A nanobody against a bacterial DUF5615 domain-containing protein

The surface that this nanobody covered on its target, a bacterial DUF5615 domain-containing protein, was made of helices, a short stretch of strand and the adjoining loops. Leucines and a valine lay there among acidic and basic side chains.

Target sequence: MRFLADMGISPYTVRFLREQGYDAVHLRELKGQLLTDASILELARTERRILLTHDLDFGELMAASGARLPTVIVFRLRNMRPENVNRYLMGIIDRFGDQLRAGAMVSVTEAQVRIRSLPLSS

Starting nanobody: QVQLQESGGGLVQPGGSLRLSCAASGFTSSILLMSWVRQAPGEGREWVSYILSIGDVTYYADSVKGRFTIARDNVKNTLYLLMDSLKSDDTAVYYCARLTLGSVARRSVNDADVWGQGTQVTVSS

Backbone model:
């Protein structure tokens, strides 16, 4: 299972994932700070990386494109400190690994985790 | 499967110029991250340059910055390396390689997943 984190996710979360044995990359490490959301999705899709983000706009882009990949996890936690993000992320990986591999849109709040199979629209 | 074939190497005098080409064939998806890697006689491999095909992101090693230019033609599926102001230190076999995002993040030349066979560049008077 492989990950790409955009600028809305702390580099500490990428380091944490690497310590857990995952192949994780932060967009900053690619010098991709100015890439558009569409370009970020294409990077994640091509290498089959799960995109980690804070940006709700990825949901609209996934719906508009009808894409089956990449899986996107949008963190909308009130506490976005990396240790809190990491705890929710590990829970999602443990519980939904097969759905994440198959293609899903996941939104995360302290109240709930919502998961929808891709594509989001026909 | 993706196959990479380099061309354009040769013998050139110091201060001269060359254009290397790398033709990509056999791929069934976009190739997003392409690079040039070189290996001088008796030395390890050295990253020269890479290009991310989305967003115009490029990288150059300090040893070639300002002298070399990487470019791509997505219609022809061809990667180029324009080499100007060549020096004897540039003498090497030049490989075209497809990188993963992880190899760029780790700055590891060994993580390329597809390699060309190489083209020789010799800079000598």
């Amino acid at each position: 299972m492989r990950f790409l984190a955009d600028m809305g996710i702390s580099p500490y979360t990428v380091r944490f994932l690497r310590e857990q044995g995952y192949d994780a990359v932060h967009l900053r490490e690619l010098k991709g700070q100015l890439l558009t959301d569409a370009s970020i999705l294409e990077l994640a899709r091509t290498e089959r990386r799960i995109l980690l983000t804070h940006d709700l706009d990825f949901g609209e882009l996934m719906a508009a494109s009808g894409a089956r990949l990449p899986t996107v996890i949008v963190f909308r936690l009130r506490n976005m400190r990396p240790e809190n993000v990491n705890r929710y992320l590990m829970g999602i990986i443990d519980r939904f690994g097969d759905q994440l591999r198959a293609g899903a849109m996941v939104s995360v709040t302290e109240a709930q985790v919502r998961i929808r199979s891709l594509p989001l629209s026909s | 499967q993706v196959q990479l074939q380099e061309s354009g190497g040769g013998l050139v005098q110091p201060g001269g110029s060359l254009r290397l080409s790398c033709a990509a064939s056999g791929f069934t998806s976009s190739i997003l991250l392409m690079s040039w890697v070189r290996q001088a006689p008796g030395e390890g491999r050295e990253w020269v340059s890479y290009i991310l095909s989305i967003g115009d992101v490029t990288y150059y090693a300090d040893s070639v910055k300002g002298r070399f230019t990487i470019a791509r033609d997505n219609v022809k599926n061809t990667l180029y390396l324009l080499m100007d102001s060549l020096k004897s230190d540039d003498t090497a076999v030049y490989y075209c390689a497809r990188l993963t995002l992880g190899s760029v993040a780790r700055r590891s030349v060994n993580d390329a997943d597809v390699w060309g066979q190489g083209t020789q560049v010799t800079v000598s008077s």

All structures and outcomes here were computed, and none was measured. Numbering is sequential along each chain and follows no antibody scheme.

In the starting model, the nanobody's CDR1 met target L43 and T46, while CDR2 lay across L35, S39, E42 and L43. CDR3 reached target V25, E29, L30, L43, E47 and R49. Each step made one substitution in the baseline, the best design up to that point.

The first step was L52Q in CDR2, where the leucine had rested against target L43. It was predicted to be very harmful. The nanobody could no longer be placed reliably, probably because a polar amide was a poor partner for the target's leucine.

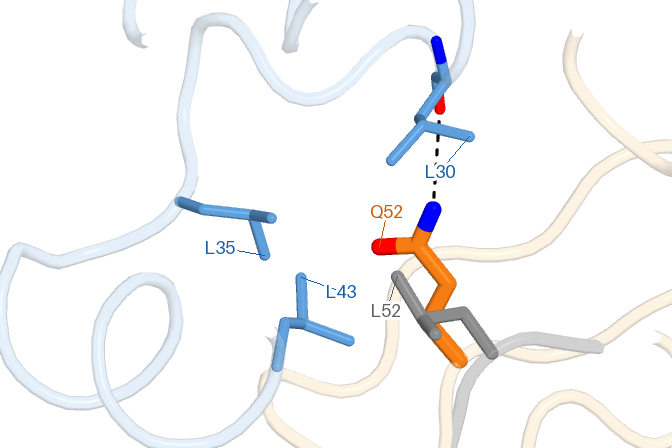
L52Q near target L30, L35 and L43, with the old side chain gray, the new one orange and target residues blue. Only one of the repeated predictions is pictured each time, with dashes for its possible hydrogen bonds; the text goes by what most predictions agree on, which may be fewer bonds.

L101K replaced a CDR3 leucine that touched target L30, L43, E47 and R49 and made a backbone hydrogen bond to E47. This too was predicted to be very harmful. No dependable complex emerged, suggesting that the site could not accept a partly buried charge, even with a glutamate nearby.

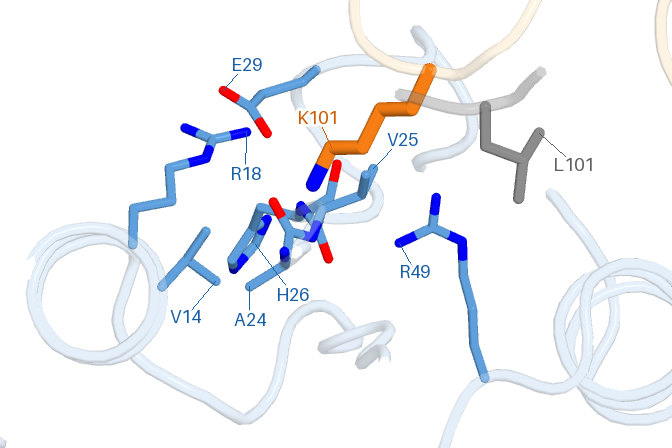
L101K laid onto the baseline pose, with target residues including V25, E29 and R49.

In CDR2, I54Q changed an isoleucine lying against target S39 and E42. The substitution was predicted to be helpful and entered the baseline. Q54 had no lasting partner, but binder L101 gained contacts with target L4 and V25, while binder L32 lost target T46. Removing a hydrophobic group from polar neighbours may have let the nanobody settle differently.

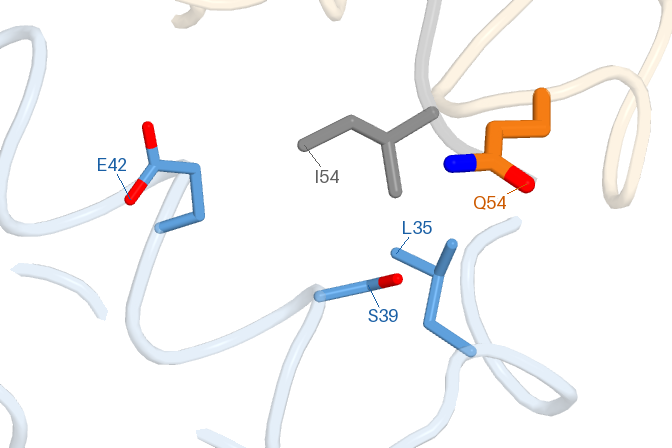
I54Q beside target L35, S39 and E42.

S30N altered a CDR1 serine that had no regular contact with the target. It was predicted to be harmless, with no real gain, and was not kept. The asparagine also stayed free, presumably lying outside the working interface.

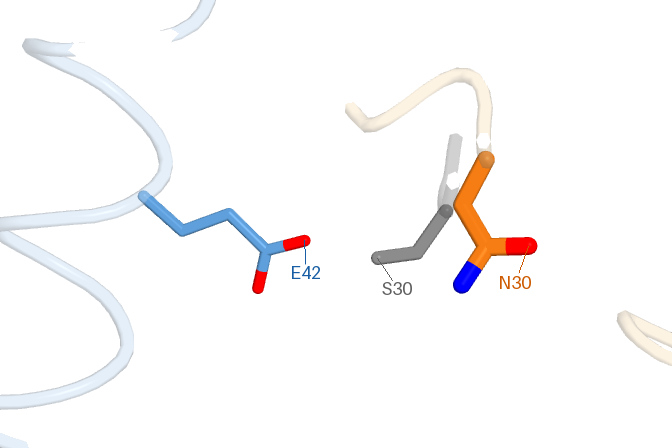
S30N shown with target E42.

Next, R107S removed a CDR3 arginine whose positive charge sat close to that of target K31. It was predicted to be harmful. The serine found no steady partner, and binder L101 lost target L4. Relief of charge repulsion should have helped, so the arginine probably contributed something that its contacts did not reveal.

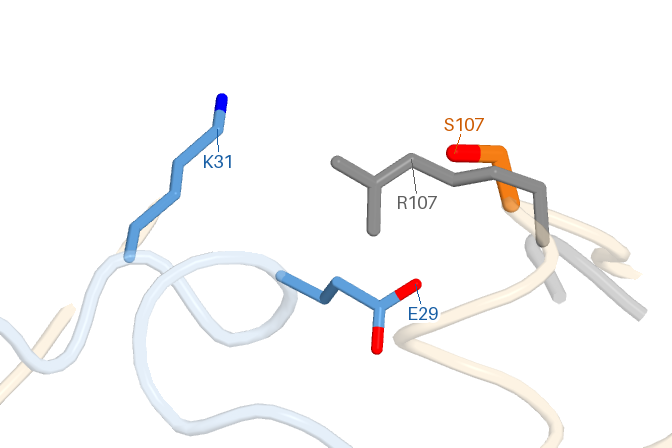
R107S near target E29 and K31.

A105N enlarged a CDR3 alanine that fitted against target V25 and E29. The predicted effect was very harmful, and the model gave no trustworthy arrangement of the two proteins. A space suited to a methyl group may have been too tight for an amide.

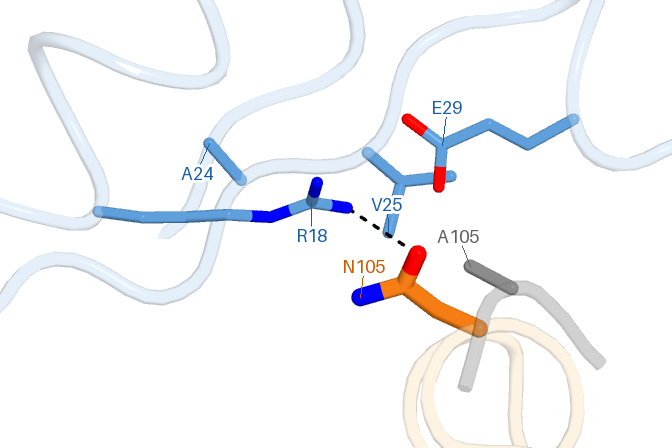
A105N among target R18, A24, V25 and E29.

L101R returned to the CDR3 leucine, which now touched target L4 and V25 as well as its original partners. Arginine was predicted to be very harmful. As with lysine, the docking became uncertain, consistent with a long, charged side chain being unable to replace a compact hydrophobic one.

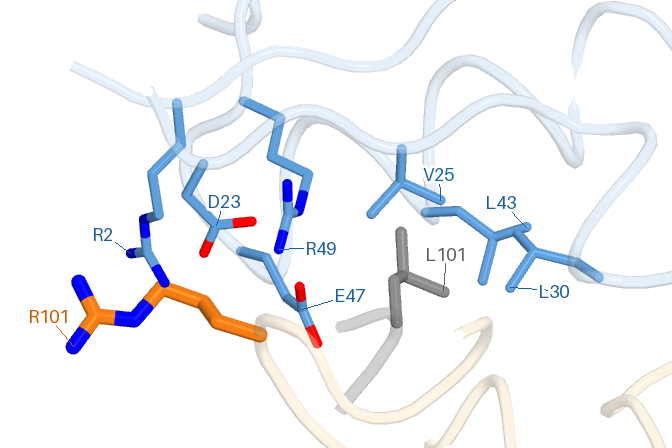
L101R laid onto the baseline pose, with target residues including V25, L30, L43, E47 and R49.

One residue earlier in CDR3, T100K replaced a threonine that only grazed target E47. This step was predicted to be very harmful. Lysine might in principle have paired with the glutamate, but no reliable complex was found. Its length or charge may have disturbed the loop carrying L101.

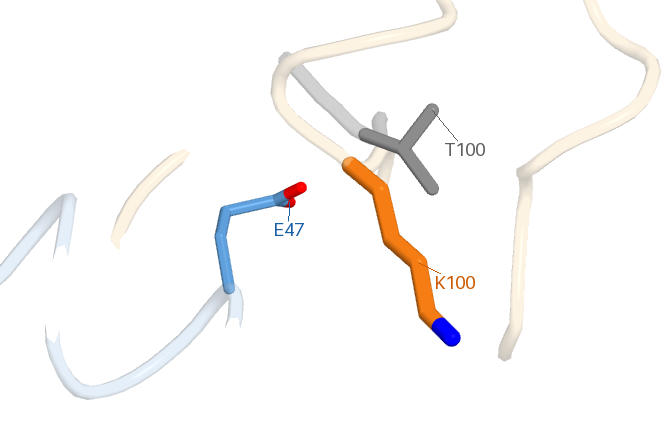
T100K next to target E47.

S53A took away a CDR2 hydroxyl at a residue hydrogen-bonded to target S39. It came out as harmless in the prediction, leaving matters about level, and the baseline kept its serine. The alanine brushed target L35 and S39, and binder L101 lost target L4. Neither that contact nor the hydrogen bond seemed essential.

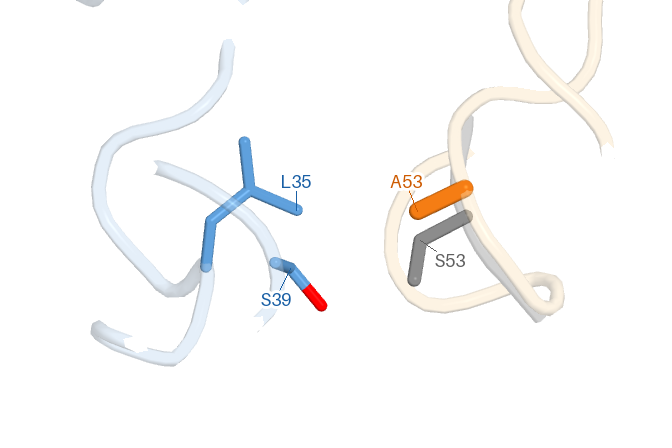
S53A with target L35 and S39.

L101V shortened the CDR3 leucine nestled among target L4, V25, L30, L43, E47 and R49. It was predicted to be harmful. Valine preserved the backbone hydrogen bond and much of the packing but no longer reached target L4 or L43. The shorter reach probably cost more than was recovered by a new hydrogen bond from binder Q54 to target S39.

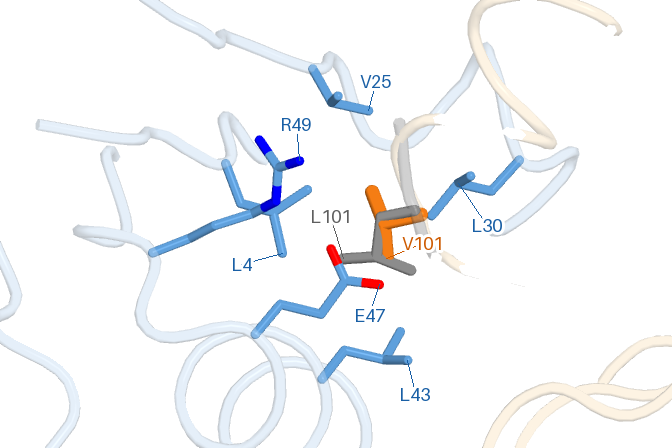
L101V among target L4, V25, L30, L43, E47 and R49.

With L101N, the same leucine, in the same surroundings, gave way to a polar residue of similar shape. That was predicted to be very harmful, and no convincing placement remained. Taken with the lysine, arginine and valine results, this suggested that the site needed both hydrophobic character and the reach of leucine.

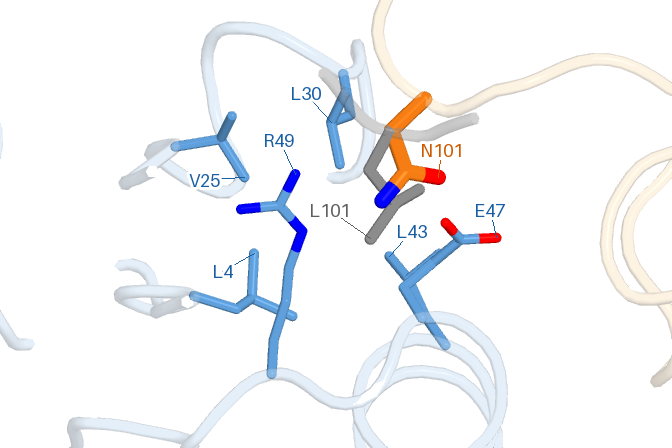
L101N with target L4, V25, L30, L43, E47 and R49.

Y50R exchanged a CDR2 tyrosine that hydrogen-bonded to the backbone of target L30. The exchange was predicted to be very harmful. The complex was too uncertain to read, but arginine would have removed the ring and its hydroxyl while bringing positive charge near target K31.

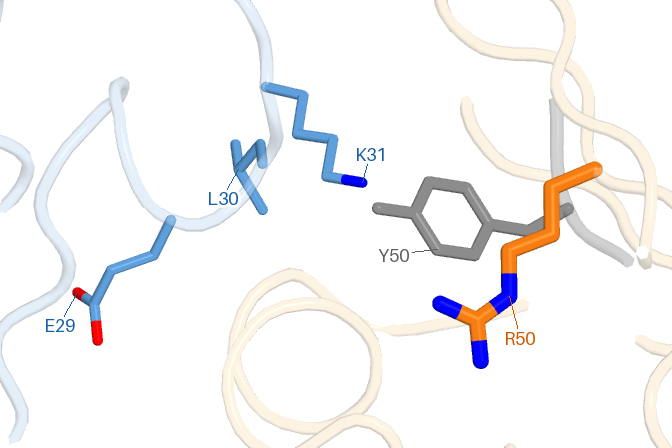
Y50R beside target E29, L30 and K31.

Further along CDR2, V57Q replaced a valine lying against target K31 and L35. Glutamine was predicted to be very harmful here. The nanobody had no well-defined position afterwards, perhaps because the longer, polar side chain fitted poorly against the leucine and the hydrocarbon stem of the lysine.

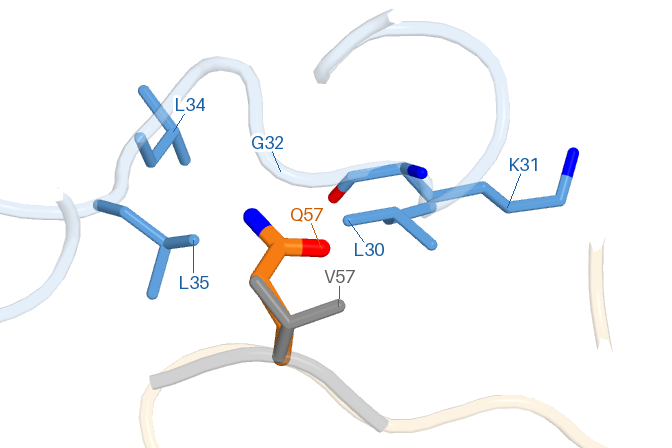
V57Q laid onto the baseline pose, with target L30, K31, G32, L34 and L35.

Y59D put an aspartate in place of a CDR2 tyrosine that leaned on target K31. It was predicted to be very helpful and joined I54Q in the baseline. D59 stayed against the lysine and formed a salt bridge with it, the likely source of the gain. Binder Y50 also gained packing against target L30, and binder R107 a hydrogen bond to the backbone of target E29. In exchange, binder V57 lost target L35, and binder L101 lost target L4 and V25.

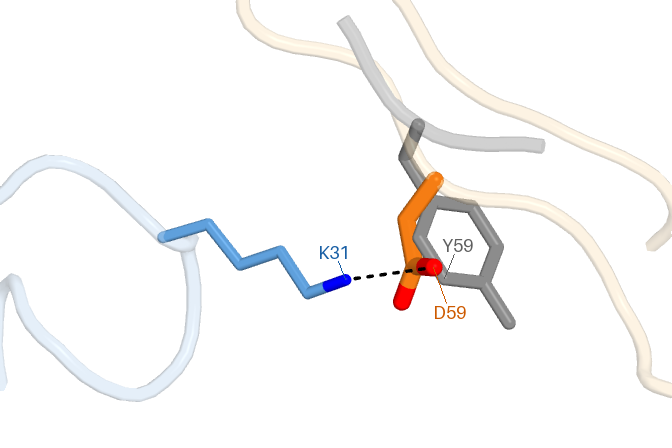
Y59D next to target K31.

I31F introduced an aromatic ring at a CDR1 position with no persistent target contact. The prediction was that it was harmless but no improvement, so it was left behind. Phenylalanine found no partner either, which probably explained the indifference.

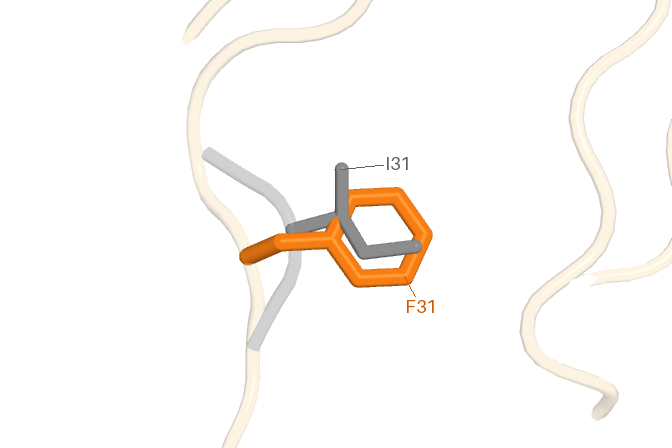
I31F, with no target residue close enough to be drawn.

Y50A cut back the CDR2 tyrosine, which by now both rested on target L30 and bonded to its backbone. The truncation was predicted to be harmful. Alanine kept neither interaction, and binder R107 came near the like charge of target K31. Binder V57 and L101 picked up target L35 and L30, respectively, but apparently could not make up for the tyrosine.

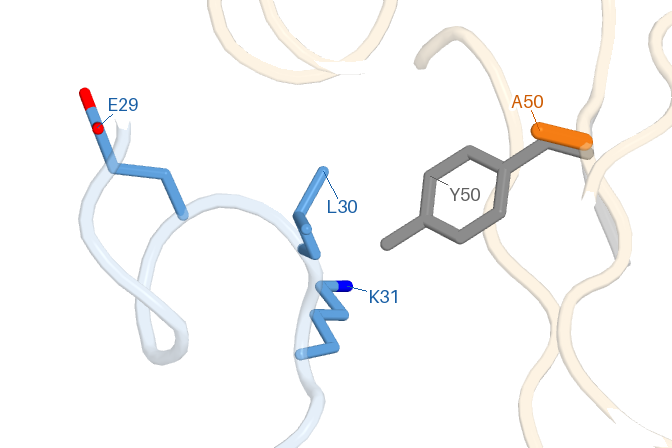
Y50A near target E29, L30 and K31.

In CDR1, S29N changed a serine in glancing contact with target E42 and R45. It was predicted to be harmless, making little difference, and was not carried forward. Asparagine skimmed the same residues and target T46, probably too lightly to matter.

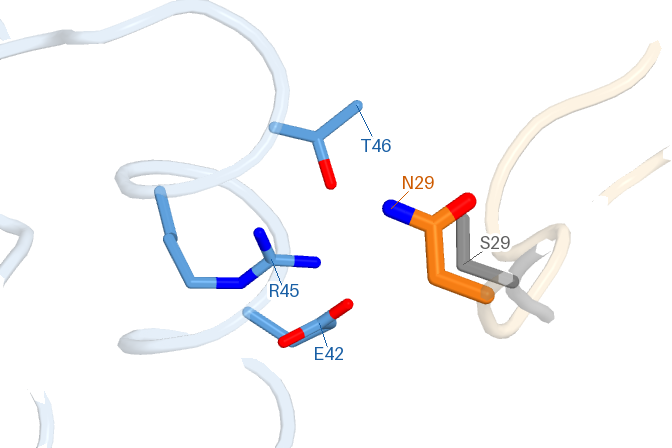
S29N with target E42, R45 and T46.

R107L replaced the CDR3 arginine that was now hydrogen-bonded to the backbone of target E29. Leucine was predicted to be very harmful. It made no stable contact, and binder Y50 lost its packing on target L30, although binder D56 and V57 gained target L35 and binder L101 gained target L30. Since serine had also fared poorly, the long, hydrogen-bonding arginine may have helped to position this side of the interface.

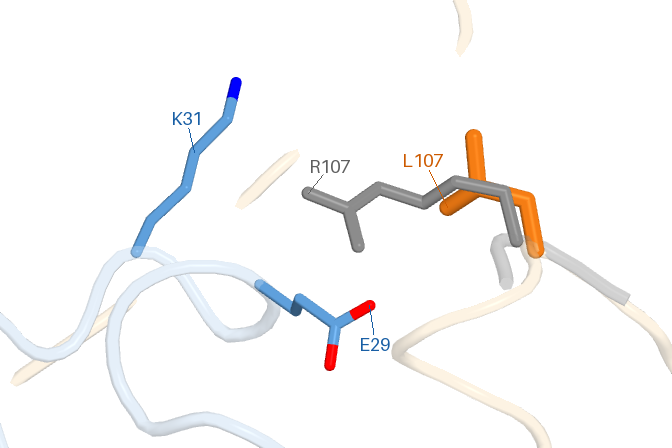
R107L beside target E29 and K31.

The best design overall carried I54Q and Y59D. Its interface was modelled with confidence, and together the two substitutions were predicted to be very helpful relative to the start.

Final nanobody: QVQLQESGGGLVQPGGSLRLSCAASGFTSSILLMSWVRQAPGEGREWVSYILSQGDVTDYADSVKGRFTIARDNVKNTLYLLMDSLKSDDTAVYYCARLTLGSVARRSVNDADVWGQGTQVTVSS

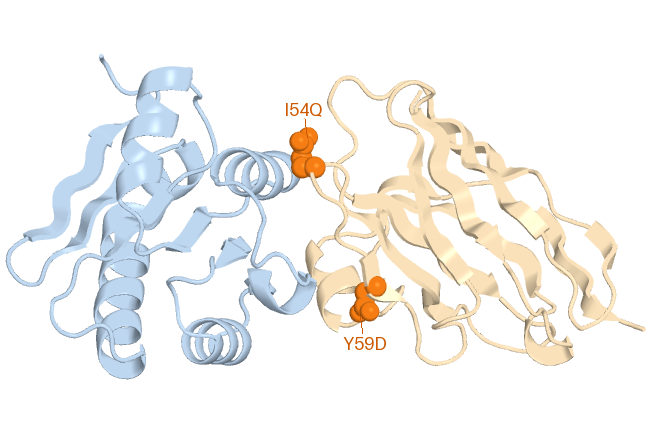
The final complex, with the target pale blue, the nanobody pale orange and the side chains changed by I54Q and Y59D as orange spheres.

Against this target, the predictions favored a hydrophobic centre bordered by specific polar contacts. In the centre, binder L101 lay against target L43, E47 and R49 and bonded to E47 through its backbone, while binder L52 covered target L35 and L43. Both positions preferred leucine to the alternatives tried. Compact nonpolar residues suited binder V57, against target K31, and binder A105, against target V25 and E29. Binder L32 and V104 added packing but were never varied.

Around that centre, the predictions favored an acidic residue at binder position 59 to pair with target K31, tyrosine at 50 to engage target L30, and arginine at 107 to reach the backbone of target E29. Glutamine did better than isoleucine at binder position 54, and positions 29, 30, 31 and 53 tolerated the single substitution each received. The changes to avoid in the binder were polar, charged or shorter replacements for L101, amides at 52, 57 or 105, lysine at 100, and the loss of Y50 or R107.